# Shaping a minibinder against a Thermococcus MazF protein

The target is a MazF family transcriptional regulator from Thermococcus, or possibly one domain of it. Its binding site combines a strand surface with neighboring loops.

Target sequence: MSRRCEAPRGLRQWEVVLLEFPFSDSPKKKLRPVLVLSNSDFNRISNSVVVCQITSNLSSGFKEYNVFIEPGDVCLYGDAFMRPSLVKPYMVFSVSKREVRFKVGVLSEEKADEVKEKLKKLFD

Starting binder, 88 residues: DKGSEMFKEQYMKVLAEEVAEAKRPLTPEEILEKLKEIAIMFFEADAGGEPYNGLYEELKRELAKAKTLDEALDALVDVMKKVARMAQ

Structure prediction before any mutation:
Amino acid sequence: MSRRCEAPRGLRQWEVVLLEFPFSDSPKKKLRPVLVLSNSDFNRISNSVVVCQITSNLSSGFKEYNVFIEPGDVCLYGDAFMRPSLVKPYMVFSVSKREVRFKVGVLSEEKADEVKEKLKKLFD
Amino acid sequence: DKGSEMFKEQYMKVLAEEVAEAKRPLTPEEILEKLKEIAIMFFEADAGGEPYNGLYEELKRELAKAKTLDEALDALVDVMKKVARMAQ
Repeated sequence: MSRRCEAPRGLRQWEVVLLEFPFSDSPKKKLRPVLVLSNSDFNRISNSVVVCQITSNLSSGFKEYNVFIEPGDVCLYGDAFMRPSLVKPYMVFSVSKREVRFKVGVLSEEKADEVKEKLKKLFD
Repeated sequence: DKGSEMFKEQYMKVLAEEVAEAKRPLTPEEILEKLKEIAIMFFEADAGGEPYNGLYEELKRELAKAKTLDEALDALVDVMKKVARMAQ
């Protein structure tokens, strides 16, 4: 079931946000969904945030390390939407907070725990 | 409603940042066109592709008619609410 919730100030861990991220071979600006992995204390003090990729290409990546999410797994902000997608915890990178253009919502506690488990598995 | 107000506020903040970073002052017409571009970018990222291509075309049509910032914001909100209804 899709939920709507209120966006907190600042960037919070487990938020889904849209980044403005230029790609070297594309002149067109695009927004891409990512999941905020860095905790809120880090996000407050750093100019950067640690994120991982989200893709709506459900055949992408590595099945055992992906986390499948649906609209019901995200508490959505305002009139935002989240289509069925894969969180790819292994596709991690750091970006400037200035690249964050929109907030979409925040993962449920259950799905955030799944991402934690995949991250732990990755580094076992 | 409060959800729509929160969404519009986020959108207007993005517009304000783009306007402030412009190399020269923008005309009202240029600001409206930036808002329309931002709306398209958002829809493509948030709800792009099937089954929402019909709503994407509707958004483009409604934005072409929009003559004020409020009209463009309403167009995006209206389409996003339709996306939410289709996804139920």

On the target's strands, hydrophobic Leu18, Leu31 and Phe102 lie alongside basic Arg101 and Lys103. A loop supplies Asp79, Ala80, Phe81 and Arg83. The binder meets this site with helices 1, 2 and 4 and the loop after helix 2.

All structures and effects described here are predicted, and none is measured. Each step mutates the parent, meaning the best design so far, and only an improvement replaces it. Mutations always refer to the binder.

## Step 1: A16V

Against the target, the A16V form is predicted to perform worse than the parent. Neither alanine nor valine at this helix 1 position makes a lasting target contact. Elsewhere, binder Phe7 gains contact with target Ala80, while binder Glu44 loses its salt bridge to target Lys28. The cost may be indirect, since β-branched valine suits a helix less well than alanine.

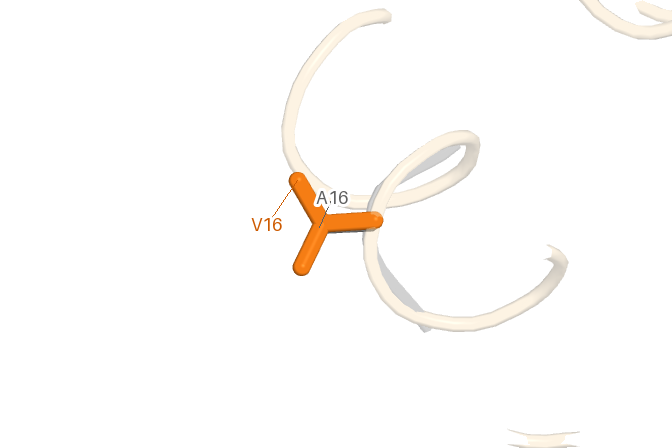
A16V is shown with the old side chain gray and the new one orange; target residues, blue in other close-ups, are too distant to appear. In every panel, a dashed line is a polar contact in that particular model; some don't hold up in repeat predictions, and the text doesn't count them.

## Step 2: M6E

For binding to the target, M6E is predicted to be very harmful. In the parent, Met6 of helix 1 lies against target Glu6 and Tyr77, whereas the variant cannot be placed reliably. Replacing a nonpolar chain with a carboxylate beside the target's glutamate plausibly trades packing for repulsion.

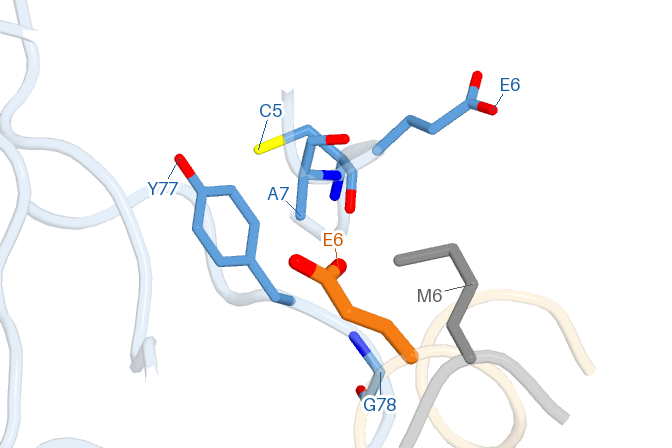
M6E is overlaid on the parent's pose, near target Glu6, Ala7 and Tyr77.

## Step 3: A87Q

Adding A87Q is expected to make binding much weaker. Ala87, on binder helix 4, rests against target Phe81, and with glutamine there no dependable binding arrangement emerges. The longer side chain may not fit beside the aromatic ring.

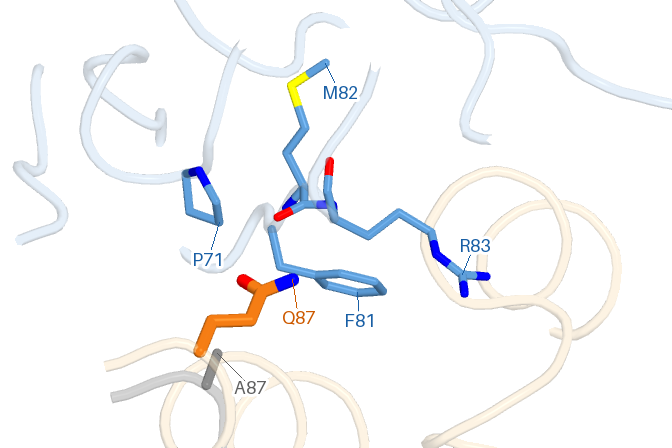
A87Q is shown with target Pro71, Phe81, Met82 and Arg83.

## Step 4: E18D/F42M

The sequence containing E18D/F42M is predicted to bind more tightly, and it becomes the parent. On binder helix 1, Asp18 keeps the salt bridge to target Arg101 without Glu18's close approach to the like charge of target Glu20. On helix 2, Phe42 contacts target Leu18 and Phe102, whereas Met42 only grazes target Leu18 and Leu31.

Target Arg101 also gains a salt bridge from binder Glu17 and a hydrogen bond to the backbone of binder Val14. Binder Phe7 reaches target Ala80, although binder Asp46 loses its hydrogen bond to the target Phe81 backbone. Relief of repulsion is a reasonable explanation, but neither mutation can be credited separately.

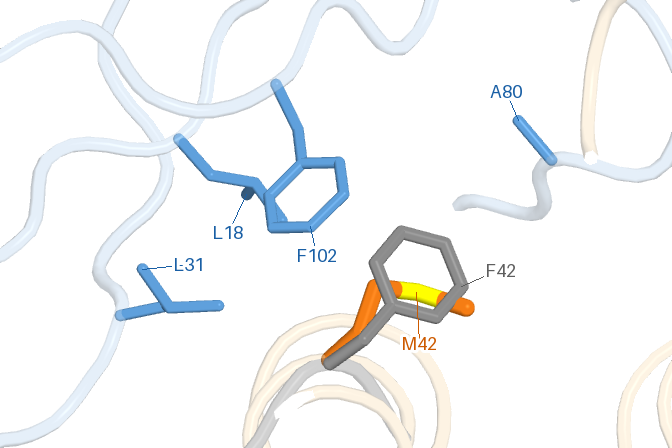
F42M is shown among target Leu18, Leu31, Ala80 and Phe102.

## Step 5: A87S

According to the structural model, A87S leaves binding essentially unaffected. Serine sits against target Phe81 as alanine does, though binder Ala47 loses contact with that residue. Taken with the glutamine result, this suggests that size matters more than polarity here. The parent keeps Ala87.

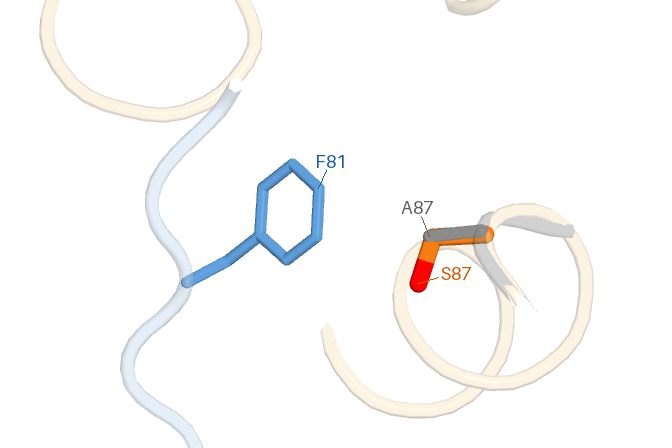
A87S is shown beside target Phe81.

## Step 6: V14Q

One would expect the V14Q variant to bind far more weakly than the parent. Val14 of binder helix 1 nestles against target Arg101 and Phe102, and its backbone hydrogen-bonds to the arginine. The variant's placement is uncertain, perhaps because a long polar side chain suits this close nonpolar contact poorly.

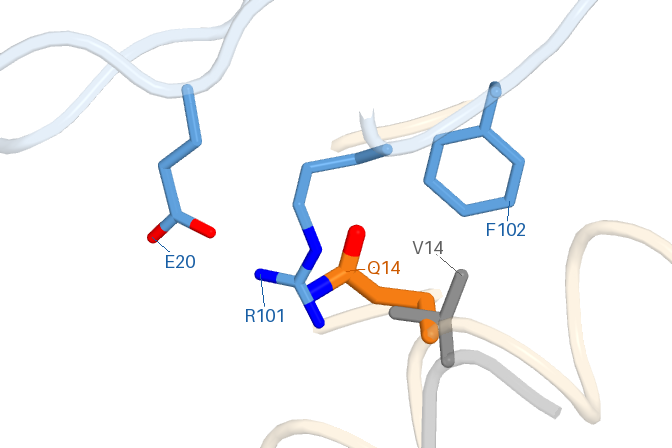
V14Q is overlaid on the parent's pose, with target Glu20, Arg101 and Phe102.

## Step 7: E50W

The E50W form is predicted to perform far worse against the target than the parent. Glu50, in the binder loop after helix 2, hydrogen-bonds to target Arg83 through its backbone. Tryptophan could offer the same backbone atoms, yet the variant yields no convincing complex. The contacts do not explain this, though a bulky ring might alter the loop's shape.

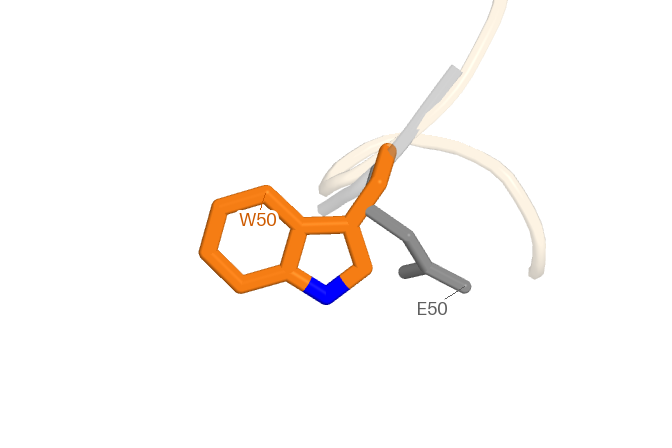
E50W is overlaid on the parent's pose, with no target residue near enough to draw.

## Step 8: E44G

E44G is computed to be severely harmful to binding. Glu44, on binder helix 2, has no persistent target contact in this parent, but the glycine variant cannot be positioned with confidence. Glycine's flexibility may destabilize the helix that presents the neighboring Met41 and Ala45 to the target.

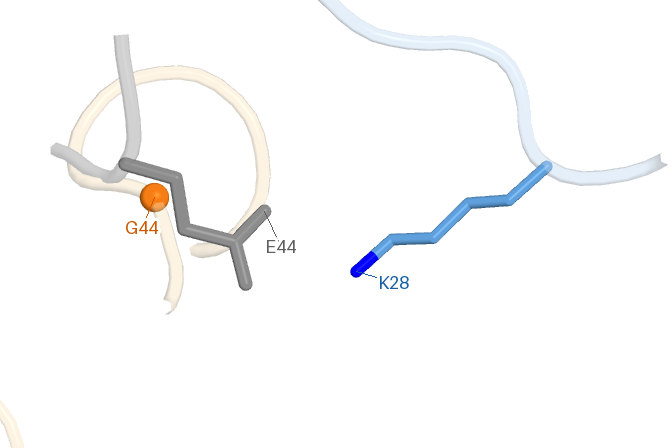
E44G is overlaid on the parent's pose, near target Lys28.

## Step 9: D18Q

Introducing D18Q is expected to weaken binding greatly. Binder Asp18 forms a salt bridge with target Arg101, and the glutamine variant has no trustworthy bound pose. An amide can hydrogen-bond but is neutral, so the negative charge is probably what this position needs.

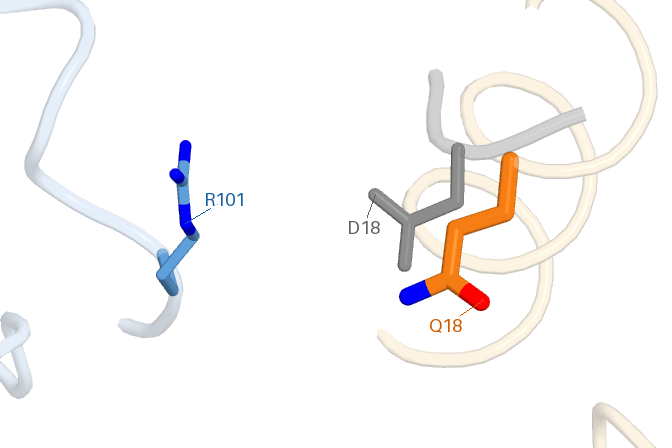
D18Q is shown with target Arg101.

## Step 10: Y11F

The sequence containing Y11F is predicted to bind much more tightly, and it becomes the parent. Both rings, projecting from helix 1, lie against target Phe102. Elsewhere, binder Asp46 regains its hydrogen bond to the target Phe81 backbone, while binder Ala47 eases away from Phe81. Removing the hydroxyl may avoid the cost of burying a polar group, although the contacts alone do not explain so large a gain.

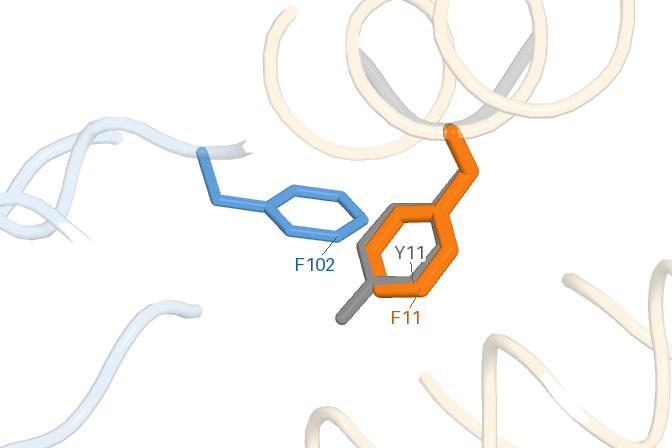
Y11F is shown against target Phe102.

## Step 11: E50L

In the structural model, E50L decreases binding. Leucine preserves the loop's backbone hydrogen bond to target Arg83, but binder Lys81 loses its salt bridge to target Asp79. As with tryptophan, a hydrophobic side chain seems to suit this loop less well than glutamate, which the parent retains.

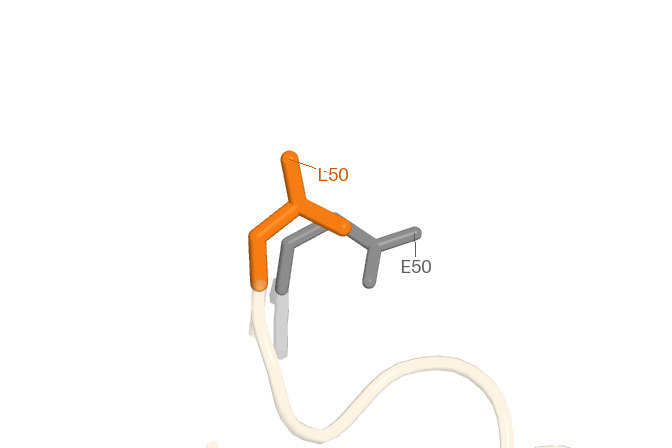
E50L is shown with no target residue within drawing range.

## Step 12: E17K/A47S

One would expect E17K/A47S to bind much more weakly than the parent. On helix 1, Glu17's salt bridge to target Arg101 gives way to a hydrogen bond from Lys17 to the target Arg98 backbone. On helix 2, alanine and serine alike only brush target Phe81 and Arg83.

Binder Val14 also loses its hydrogen bond to target Arg101, and binder Lys81 its salt bridge to target Asp79. A positive charge near two arginines is a likely liability, but the serine's share is unknown.

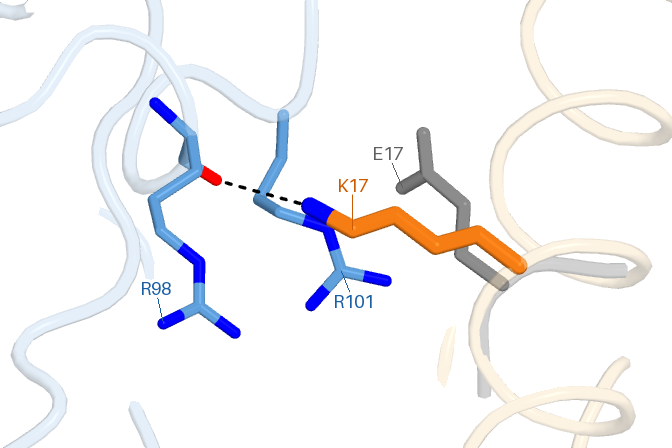
E17K is shown with target Arg98 and Arg101.

## Step 13: D46V

Against the target, the D46V form is predicted to outperform the parent, and it is carried forward. Asp46, on binder helix 2, touches target Phe81 and hydrogen-bonds to its backbone. Valine gives up that bond, contacts both target Leu18 and Phe81, and makes a backbone-to-backbone hydrogen bond with target Arg83.

Binder Met41 and Ala47 gain packing with target Lys30 and Phe81, respectively, while binder Met6 leaves target Glu6. This largely hydrophobic spot apparently accommodates a nonpolar group better than a carboxylate.

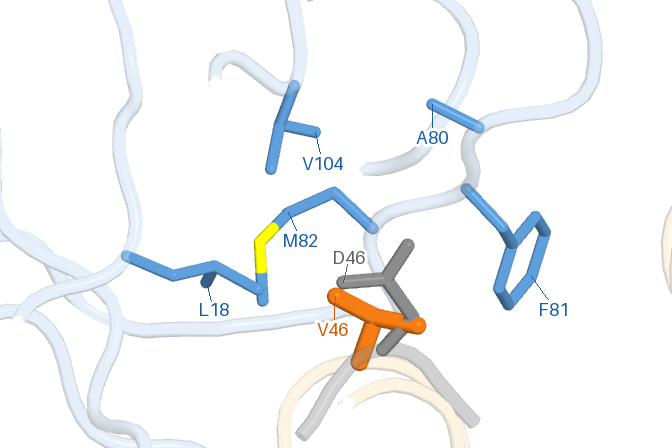
D46V is shown among target Leu18, Ala80, Phe81, Met82 and Val104.

## Step 14: E17D

For predicted binding, E17D is of little consequence, so Glu17 stays. The shorter side chain on helix 1 loses the salt bridge to target Arg101. Binder Val14's hydrogen bond to that arginine also goes, as does binder Gln88's contact with target Met1. The Glu17 bridge thus appears dispensable, making its loss an unlikely full explanation for step 12.

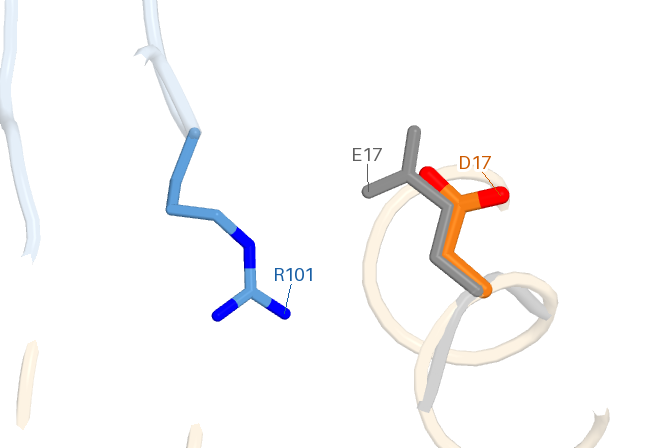
E17D is shown near target Arg101.

## Step 15: F7H/E50R

Adding F7H/E50R is predicted to make binding far weaker. Phe7 of binder helix 1 covers target Asp79 and Ala80, while histidine touches only Asp79. In the binder loop, Arg50 retains the backbone hydrogen bond to target Arg83.

Binder Val46, however, loses its contacts with target Phe81 and Arg83, and binder Met80 leaves target Asp79. Reduced ring packing and a positive charge near Arg83 could each disturb the fit to the target loop, and this pair does not separate them.

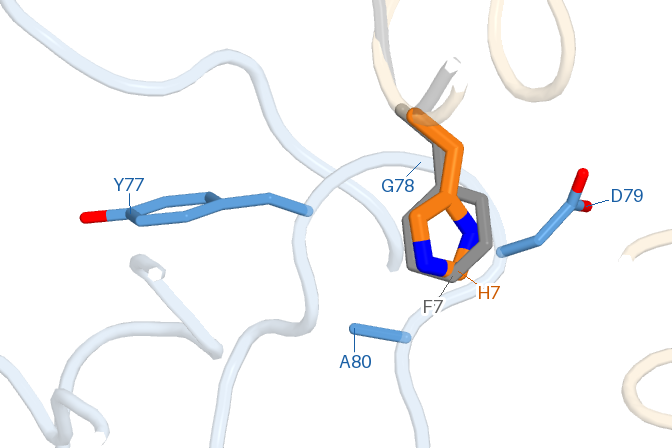
F7H is shown with target Tyr77, Gly78, Asp79 and Ala80.

## Step 16: V77R

The sequence containing V77R is modelled as binding more loosely. Val77, on binder helix 4, hardly reaches target Asp79, whereas arginine lies against it and forms a salt bridge. Binder Met6 also gains contacts with target Ala7 and Tyr77.

Yet Asp79 loses its hydrogen bond from binder Ser4, its packing with binder Met80 and its salt bridge with binder Lys81. The new partner seems to displace interactions worth more than it supplies.

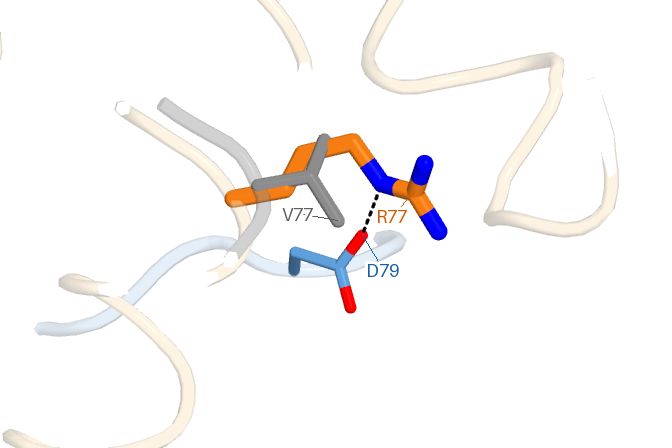
V77R is shown beside target Asp79.

## Step 17: V14A/D18E

According to the model, V14A/D18E leaves binding about the same, and the parent stands. On helix 1, Ala14 still touches target Phe102 but lacks valine's packing and backbone hydrogen bond with target Arg101. Glu18 keeps the salt bridge that Asp18 makes to that arginine. The result fits a preference for a compact nonpolar residue at 14 and an acid at 18, though the two effects could offset each other.

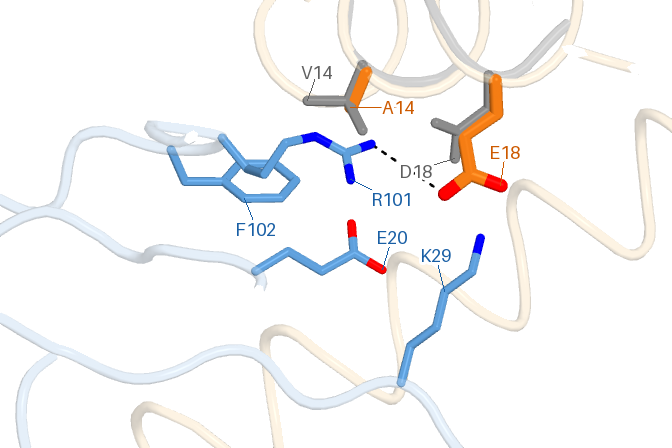
V14A/D18E is shown with target Glu20, Lys29, Arg101 and Phe102.

## Step 18: E44D

One would expect the E44D variant to bind about as tightly as the parent, which keeps Glu44. Neither acid holds a steady target contact from this helix 2 position. Tolerance of aspartate suggests that glycine's penalty comes from flexibility or lost charge, with exact side-chain length mattering little.

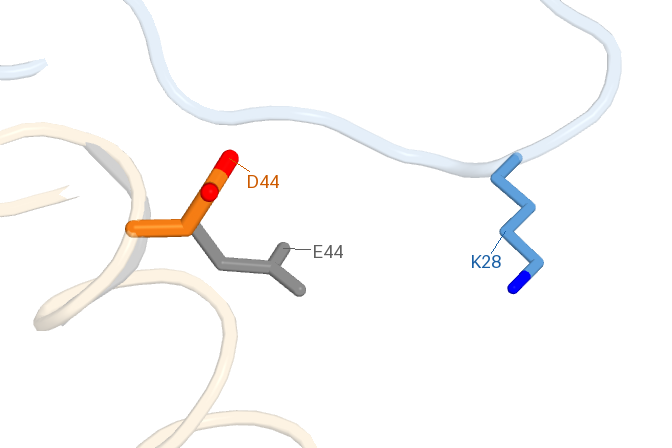
E44D is shown near target Lys28.

## What this target wants from a binder

The best design is the parent established in step 13, carrying Y11F/E18D/F42M/D46V. It is predicted to bind far better than the start, and its interface is modelled with confidence.

Final sequence: DKGSEMFKEQFMKVLAEDVAEAKRPLTPEEILEKLKEIAIMMFEAVAGGEPYNGLYEELKRELAKAKTLDEALDALVDVMKKVARMAQ

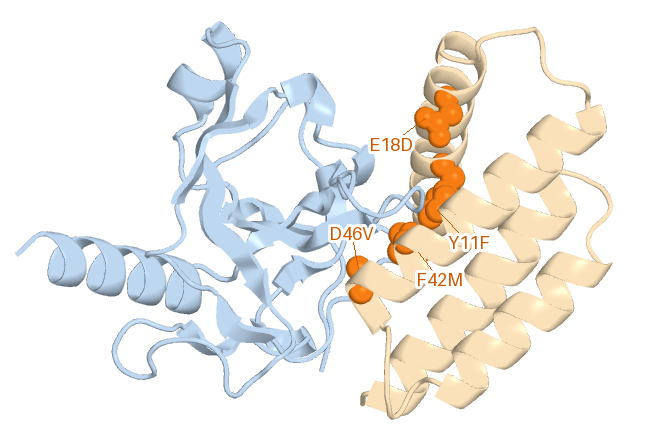
The final complex shows the target in pale blue and the binder in pale orange, with side chains that differ from the start as orange spheres.

The predictions favor nonpolar side chains over the target's hydrophobic residues. Binder Phe11, Val14 and Ile38 gather around target Phe102, with phenylalanine preferred to tyrosine at 11 and a compact residue at 14. Binder Met41, Ala45 and Val46 cover target Leu18 and Leu31, with valine preferred to aspartate at 46. Beside target Phe81, binder position 87 does best with a small residue, alanine or serine.

Among polar contacts, the predictions favor an acid at binder position 18 facing target Arg101, while the salt bridge from 17 appears optional. They also favor keeping binder Ser4, Phe7, Met80 and Lys81 around target Asp79. The binder backbone at 46, 48 and 50 holds target Arg83, with glutamate the best side chain tried at 50.

The predictions argue against glutamine at binder positions 14, 18 or 87, glutamate at 6, large hydrophobic residues at 50 and arginine at 77. Positive charges at 17 and 50 are suspect, although each appears only in a double mutation. Helix positions without steady target contacts also need care, since valine at 16 and glycine at 44 both reduce predicted binding.